User: The target is 7,8-dihydroneopterin aldolase from Verrucomicrobiota: MFSRKNRTADLILVEELELRSRIGITEEERAEPQRLTVSLELEPARSLSGLGDDLAATVDYFRVCEAVKQLAAERPRSLLETLAEEIAQLILGKFAVCGVTVEVRKYILPDTRWVAVRLRRPE

The starting binder is a nanobody: QVQLQESGGGLVQPGGSLRLSCAASGSFSGILNAGWYRQAPGKQREPVAISTSRGRTWYAEPVKGRFTISRDNAQNKVYLQMNSLKPEDTAVYYCWLVLDGYIEASWGQGTQVTVSS

Co-folded model of the target and the binder:
Amino acid sequence: MFSRKNRTADLILVEELELRSRIGITEEERAEPQRLTVSLELEPARSLSGLGDDLAATVDYFRVCEAVKQLAAERPRSLLETLAEEIAQLILGKFAVCGVTVEVRKYILPDTRWVAVRLRRPE
Amino acid sequence: QVQLQESGGGLVQPGGSLRLSCAASGSFSGILNAGWYRQAPGKQREPVAISTSRGRTWYAEPVKGRFTISRDNAQNKVYLQMNSLKPEDTAVYYCWLVLDGYIEASWGQGTQVTVSS
């Protein structure tokens, strides 16, 4: 039996990026943008070591954040899972990121601080 | 500059197969991520398949089990094998590549796939 206690690859982290998104299973819920946050773990396709202060050698997290905010705002969706999947695919298809973990949090229920979907792509 | 050339599209009957190819040329060190998007008339472009630099793949749910992405890094080519094609697979298919030394992905001009019964 194998133990999976390994050091992780280098990561670029985005913690609780604010999003405004029309999301929910009802028309009423989707009528107005609501606050979400997204947290990202970006596994860069290249090592973060030895690359000489060159933006082209790493992941431009500012552009990642801008693209994610735009994606979340541009259309309504029913499920957090759908938004989280689209965020993962946007990042993988546009930036030098070979793995991404996406956690989208929704702050709507009175009995909990938040509910969230977390997924990693590729699986 | 980098140029991507797609080929292999065309007209095929339902249940048929096609293999798309994407060739990258120009000034770059290598291919990091590669993938295919498609766009049907009147619809938004949607992702189809992704191959990461570390050899893992992702497929959109409607194509799982039918489509296979592969790459030939020595020839700077990326392929999409499309089996059991359905009319709903009709779209323009675009390859995209994240190239070593570039901030964002490069895109091809697209190749038409038509599945007609």

Where does it sit?

Advisor: With each chain numbered sequentially, it covers target residues Leu92 to Cys98 and their surroundings. Its CDR2 loop reaches target Glu43, Arg120 and Pro122, while CDR3 meets target Arg46, Leu55, Ala56 and Arg63. All structures and binding outcomes here are computed, not measured.

User: Is p.Thr52Ser/p.Ser53Thr expected to enhance or reduce the nanobody's affinity?

Advisor: It is expected to reduce it greatly. In CDR2, Thr52 rests against target Cys98 and Pro122, and Ser53 grazes target Ala45 and Cys98. The mutant removes a methyl group at one position and adds one next door, but it has no reliable pose, so neither swap can be singled out.

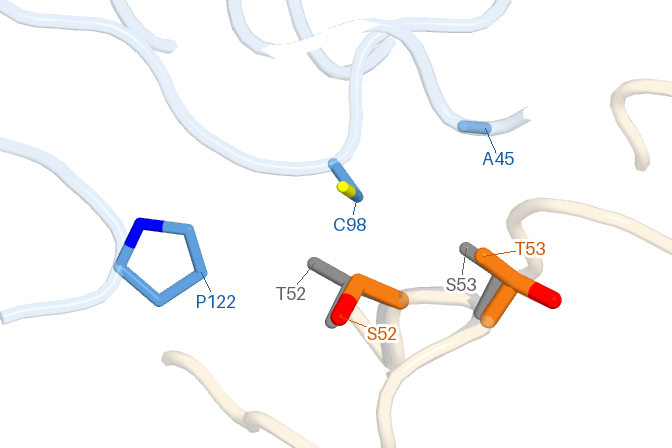
The p.Thr52Ser/p.Ser53Thr swaps, with old side chains gray, new ones orange, and target Ala45, Cys98 and Pro122 blue. Throughout, dashed lines are the polar contacts of just the one model drawn; only those that persist from model to model count as bonds in the text.

User: Is p.Arg56Glu/p.Ile103Val an upgrade?

Advisor: Yes, a predicted upgrade, and it becomes the parent sequence for further swaps. Arg56 in CDR2 puts a positive charge near target Arg120, whereas Glu56 forms a salt bridge with it and still touches target Pro122. In CDR3, the smaller Val103 keeps target Ala56 but leaves Leu55. Binder Arg54 also loses its hydrogen bond to the target Pro44 backbone. Turning repulsion into attraction plausibly helps, though the two swaps are not separated.

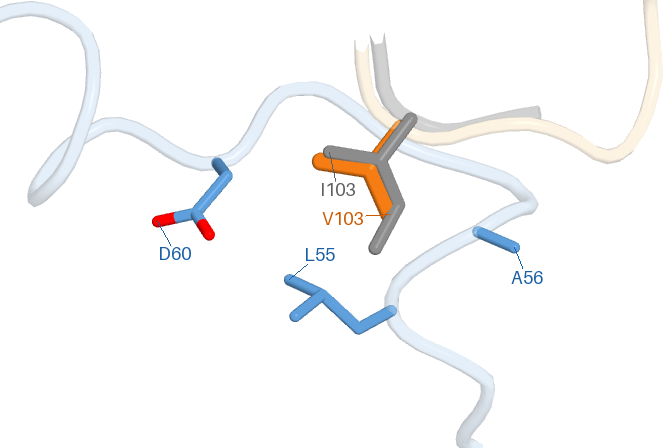
The p.Ile103Val swap beside target Leu55, Ala56 and Asp60.

User: How is p.Thr52Asn expected to bind relative to the parent sequence?

Advisor: Binding is likely impaired. Asn52 hydrogen-bonds to the backbone of target Cys98 but gives up threonine's contact with target Pro122, and Glu56 loses its bridge to target Arg120. The new bond apparently does not repay those losses.

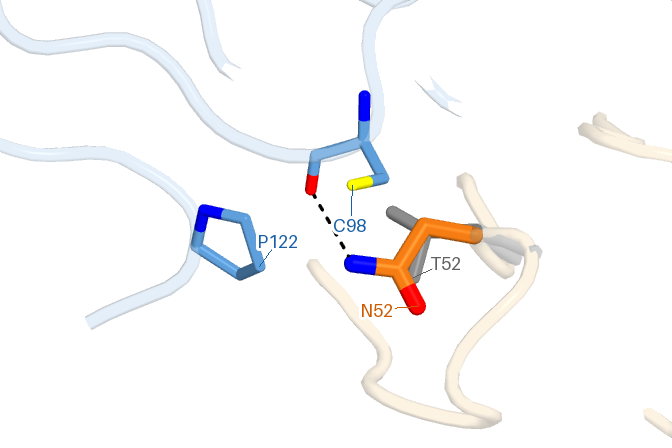
The p.Thr52Asn swap beside target Cys98 and Pro122.

User: Should p.Val103Asn raise or lower affinity?

Advisor: It is expected to raise it, and Asn103 joins the parent sequence. Both valine and asparagine lie against target Ala56, so the contacts do not explain the gain. A small amide may suit the nearby target backbone better than a hydrocarbon does.

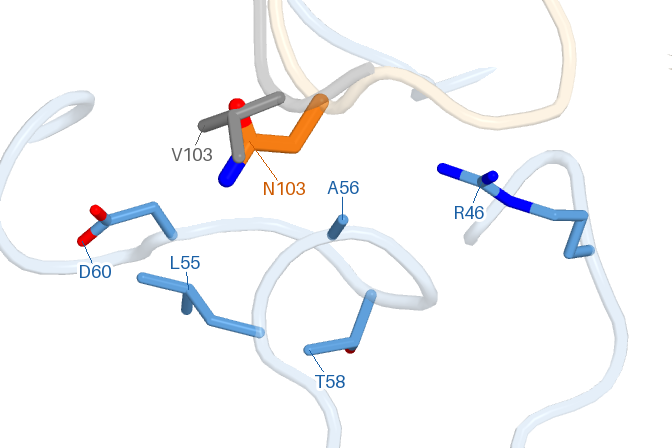
The p.Val103Asn swap among target Arg46, Leu55, Ala56, Thr58 and Asp60.

User: Does p.Ser53Leu/p.Tyr102Pro count as an upgrade?

Advisor: No, it is a large predicted downgrade, without a dependable pose. Ser53 lightly touches target Ala45 and Cys98, and the backbone of Tyr102 in CDR3 hydrogen-bonds to target Arg46. Leucine may crowd the first spot, or proline may distort the loop at the second.

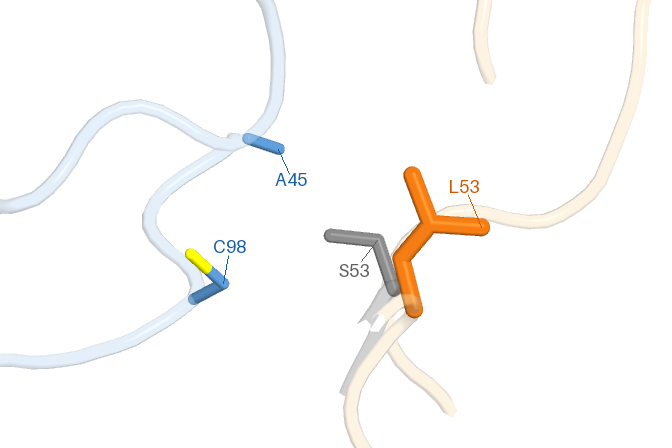
The p.Ser53Leu swap near target Ala45 and Cys98.

User: Give the expected outcome of p.Trp96Asn against the parent sequence.

Advisor: It is likely comparable, and Trp96 stays. At the base of CDR3, tryptophan covers target Leu92 and Gly93, while asparagine hardly reaches the latter. Binder Ala105 also loses its backbone bond to target Lys94. The large ring seems dispensable here despite its contacts.

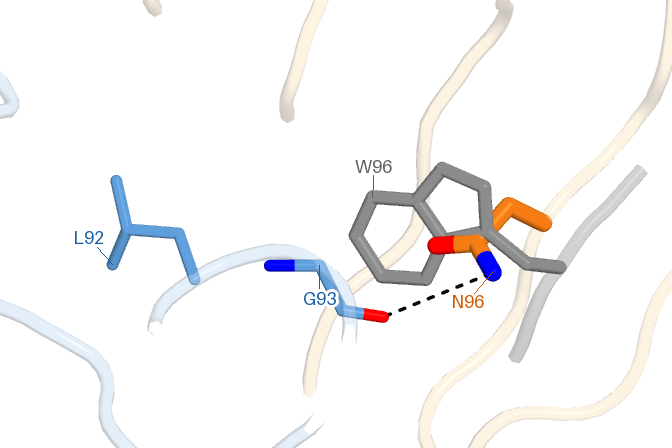
The p.Trp96Asn swap near target Leu92 and Gly93.

User: Is p.Trp58Glu expected to strengthen or weaken binding?

Advisor: Neither is expected, so the parent sequence stands. Trp58 in CDR2 hydrogen-bonds to target Glu85 and leans on target Gln89. Glutamate instead meets target Pro122 and bonds to the backbone of target Glu123, whose negative charge may offset the benefit.

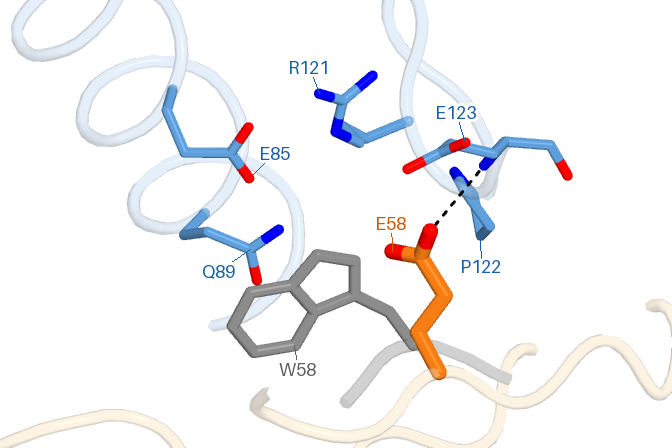
The p.Trp58Glu swap with target Glu85, Gln89, Arg121, Pro122 and Glu123.

User: Is p.Ala105Ser an upgrade?

Advisor: Yes, a modelled upgrade, and it is carried forward. Ala105 in CDR3 already touches target Lys94 and pairs with its backbone. Serine keeps both contacts and adds hydrogen bonds to the backbone of target Gly93 and Lys94, which probably explains the gain. Elsewhere, binder Ser53 and Trp96 gain bonds to the target backbone, while binder Asn33 loses one.

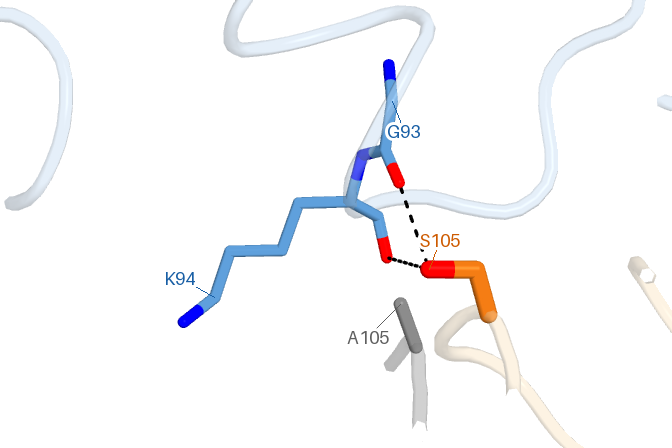
The p.Ala105Ser swap beside target Gly93 and Lys94.

User: What is predicted for p.Thr52Asn/p.Leu99Ile relative to the parent sequence?

Advisor: Binding is likely much impaired. Asn52 adds a bond to the target Cys98 backbone and a contact with target Pro122, while neither residue at CDR3 position 99 steadily touches the target. Binder Ser53, Trp96 and Asn103 each lose a bond to the target backbone, suggesting a cost spread across the interface.

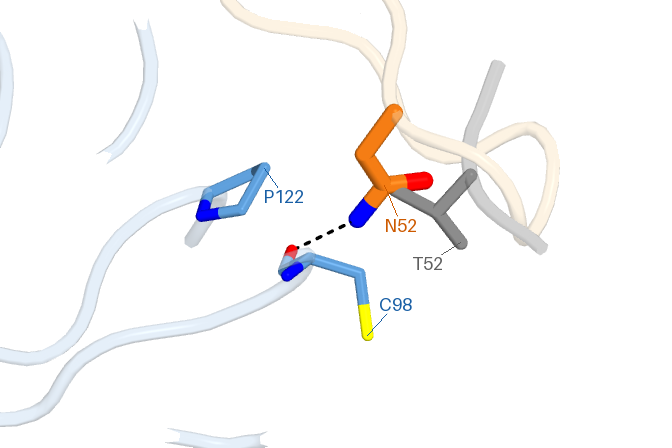
The p.Thr52Asn swap with target Cys98 and Pro122.

User: Should p.Thr52Asn alone enhance or reduce affinity in this parent sequence?

Advisor: It is expected to reduce it sharply. Asparagine again bonds to the target Cys98 backbone, but Trp96 loses its bond to target Gly93, and Asn103 those to target Leu55 and Ala56. Accommodating the amide may shift CDR3, and a large drop needs no swap at position 99.

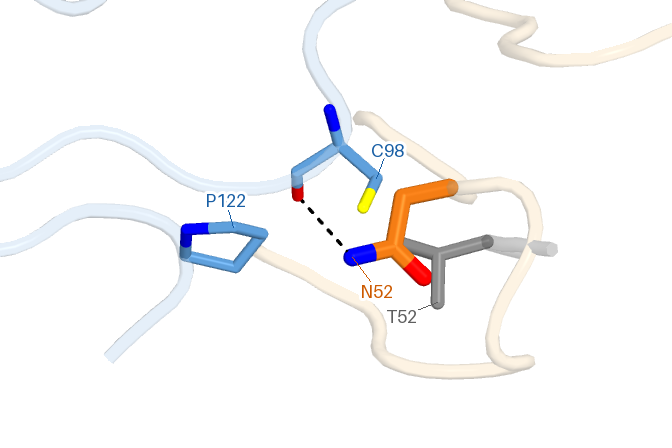
The p.Thr52Asn swap next to target Cys98 and Pro122.

User: Would p.Thr52Asn/p.Asn103Gln be an upgrade?

Advisor: No, a steep downgrade is predicted. In the parent sequence, Asn103 bonds to the backbone of target Leu55 and pairs its own backbone with target Ala56 and Ala96. The longer glutamine reaches the backbone of target Thr58 and Asp60 but loses that pairing. Asn52, again bonded to target Cys98, is damaging by itself, so glutamine's share is unclear.

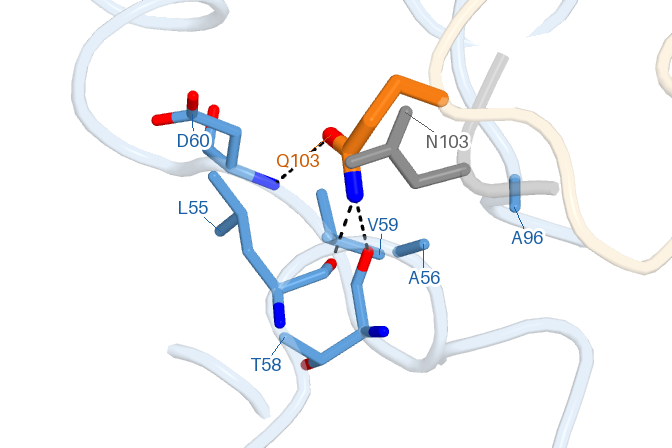
The p.Asn103Gln swap among target Leu55, Ala56, Thr58, Val59, Asp60 and Ala96.

User: Report the expected outcome of p.Thr52Asn/p.Trp58Ile against the parent sequence.

Advisor: It is likely comparable, and neither swap is kept. Trp58 now lies on target Pro122 and Glu123, and isoleucine retains only the proline. Asn52 touches target Cys98 without bonding to its backbone, and Glu56 loses its bridge to target Arg120. Ile58 appears to cancel asparagine's penalty, perhaps by letting CDR2 settle differently.

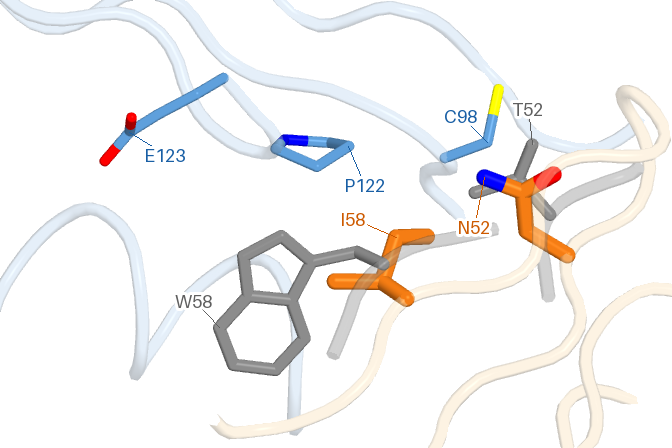
The p.Thr52Asn/p.Trp58Ile swaps with target Cys98, Pro122 and Glu123.

User: Is p.Tyr102Arg expected to enhance or reduce affinity?

Advisor: A large reduction is expected. Both residues only brush target Ala56 and Ala96, and binder Glu104 loses contact with target Phe95, which hardly explains so large a drop. Tyrosine may support the shape of CDR3, or a positive charge may be unwelcome near target Arg46.

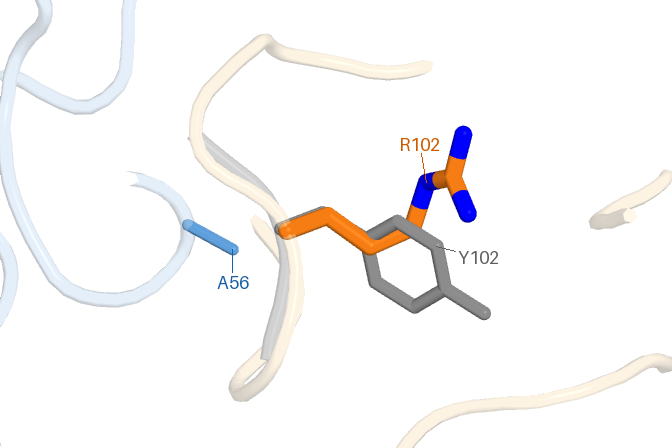
The p.Tyr102Arg swap near target Ala56.

User: Is the p.Gly30Ser/p.Thr52Asn mutant an upgrade?

Advisor: No, it is a major predicted downgrade. Position 30 in CDR1 has no lasting target contact either way. Asn52 bonds to the target Cys98 backbone, while Asn103 loses its backbone pairing with target Ala56 and Ala96, and Ser105 loses a bond to target Lys94. This resembles the effect of Asn52 alone.

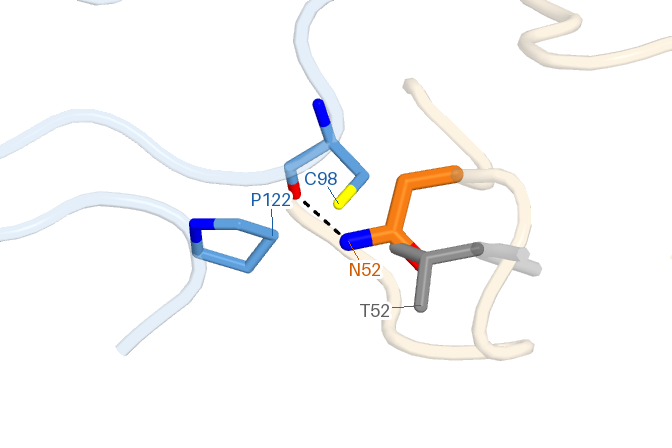
The p.Thr52Asn swap alongside target Cys98 and Pro122.

User: How is p.Asn33Tyr/p.Glu56Trp predicted to compare with the parent sequence?

Advisor: It is likely severely impaired, and no trustworthy pose emerges. Asn33 in CDR1 bonds to the backbone of target Val97, and Glu56 forms salt bridges with target Arg7 and Arg120. Bulky aromatic rings could disrupt either arrangement, but their effects cannot be told apart.

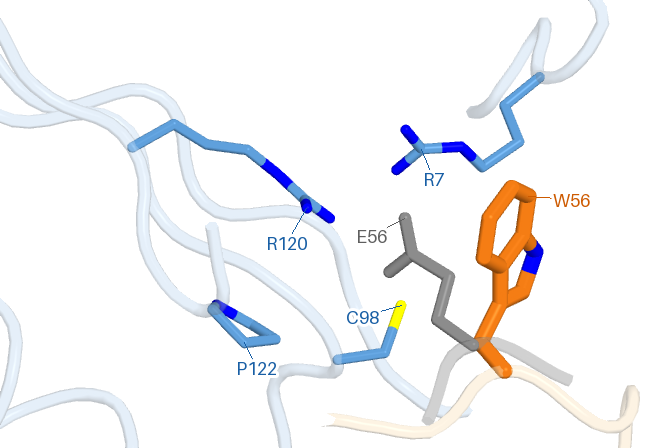
The p.Glu56Trp swap overlaid on the parent sequence's pose, with target Arg7, Cys98, Arg120 and Pro122.

User: Should p.Asn103Ile raise or lower affinity?

Advisor: It is expected to lower it greatly. Restoring the original isoleucine gives packing against target Leu55 and Ala56 but removes the hydrogen bonds to both and to target Ala96. This isolated swap suggests that the patch rewards backbone hydrogen bonding over hydrophobic bulk.

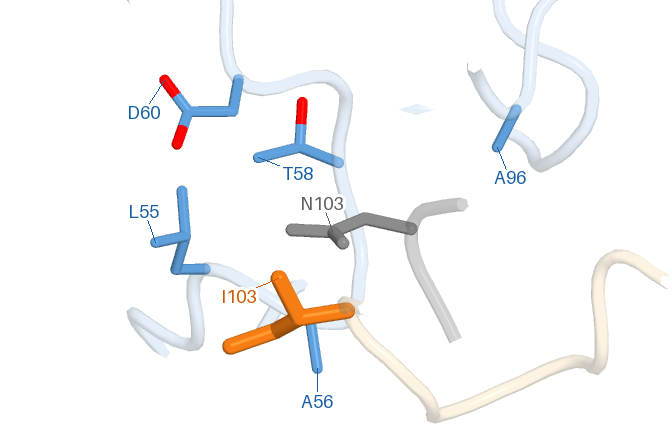
The p.Asn103Ile swap among target Leu55, Ala56, Thr58, Asp60 and Ala96.

User: Is p.Gly30Ser/p.Glu56Met an upgrade?

Advisor: No, it is predicted to be more of a sidegrade and is not kept. Ser30, like glycine, makes no stable contact. Met56 gives up the bridges to target Arg7 and Arg120 and just skims target Pro122 and Glu123. Unless Ser30 compensates, those bridges may matter less than avoiding a positive charge here.

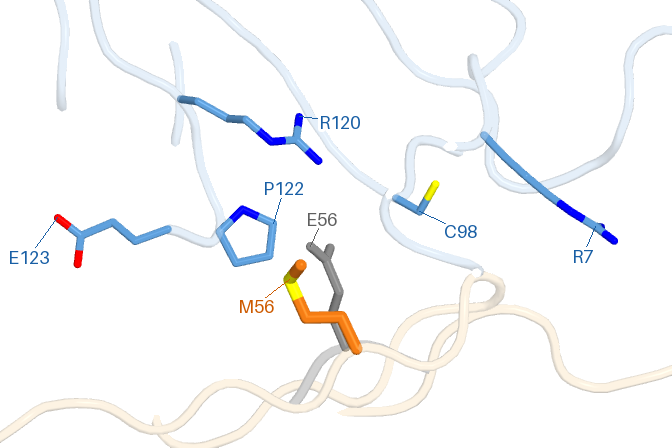
The p.Glu56Met swap with target Arg7, Cys98, Arg120, Pro122 and Glu123.

User: Give the expected outcome of p.Trp58Ile alone relative to the parent sequence.

Advisor: It is likely comparable, so Trp58 remains. Isoleucine holds on to target Pro122 but not Glu123. Binder Ile50 leaves target Leu92, while Ser53 settles against target Ala45. With glutamate also tolerated earlier, position 58 seems not to need an aromatic ring.

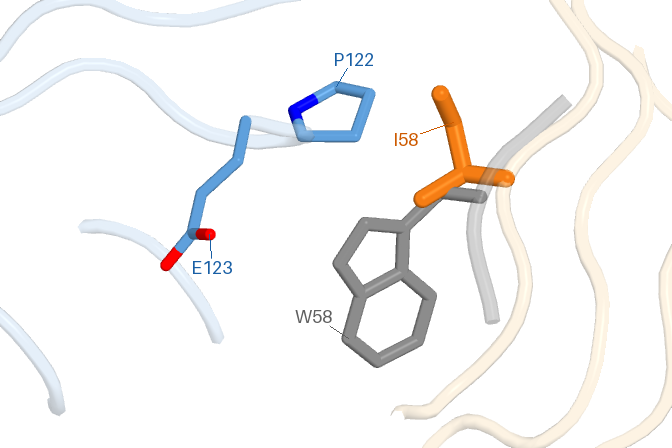
The p.Trp58Ile swap beside target Pro122 and Glu123.

User: Is p.Thr52Tyr/p.Ser53Asn expected to strengthen or weaken binding?

Advisor: It is expected to weaken it. Tyr52 touches target Pro122 as well as Cys98, and Asn53 preserves serine's bond to the target Ala45 backbone. However, binder Leu32 and Ile50 lose their packing against target Arg46 and Leu92 respectively, and Glu56 its bridge to target Arg120. The larger pair may displace its neighbours.

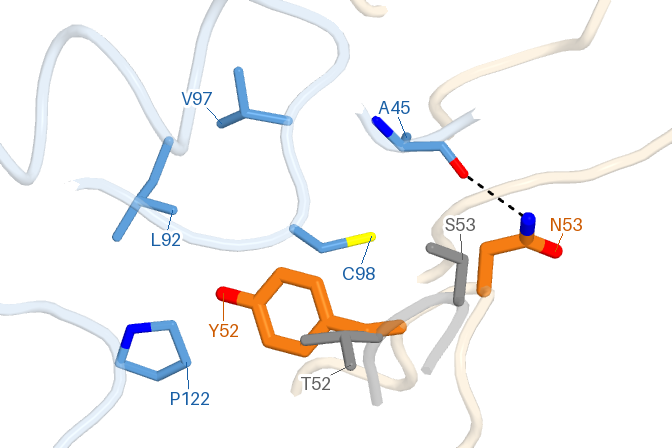
The p.Thr52Tyr/p.Ser53Asn swaps with target Ala45, Leu92, Val97, Cys98 and Pro122.

User: Which design comes out best overall?

Advisor: The p.Arg56Glu/p.Ile103Asn/p.Ala105Ser mutant, which has a confidently modelled interface and is predicted to bind far better than the start: QVQLQESGGGLVQPGGSLRLSCAASGSFSGILNAGWYRQAPGKQREPVAISTSRGETWYAEPVKGRFTISRDNAQNKVYLQMNSLKPEDTAVYYCWLVLDGYNESSWGQGTQVTVSS

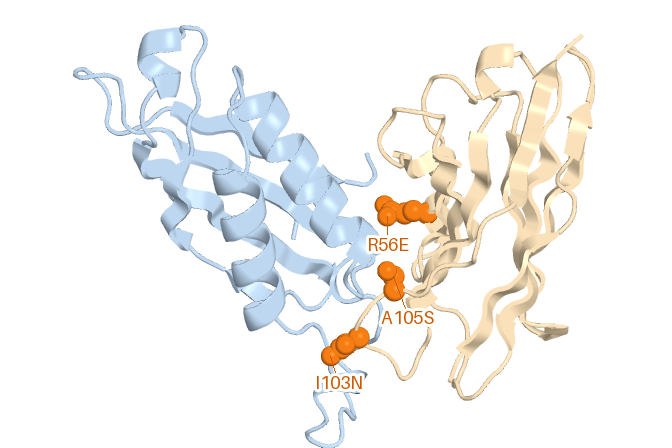
The whole final complex, with the target pale blue, the binder pale orange and side chains that differ from the start as orange spheres.

User: What does this target want from a binder?

Advisor: The predictions favor small polar residues in CDR3 that hydrogen-bond to the target backbone: Asn103 at target Leu55, Ala56 and Ala96, and Ser105 at target Gly93 and Lys94. In CDR2, they favor compact Thr52 and Ser53, with glutamate at 56 facing target Arg7 and Arg120, although neutral methionine appears tolerable. Binder Arg54, Asp100 and Glu104 form salt bridges with target Glu43, Arg46 and Arg63 respectively, but their importance is untested. Binder positions 58 and 96 accept the smaller residues tried.

The predictions disfavor isoleucine at 103, arginine in place of Tyr102, and asparagine at 52 unless Ile58 accompanies it. Bulky residues at 33, 52, 53 and 56 and proline at 102 also look risky, though that evidence comes only from paired swaps.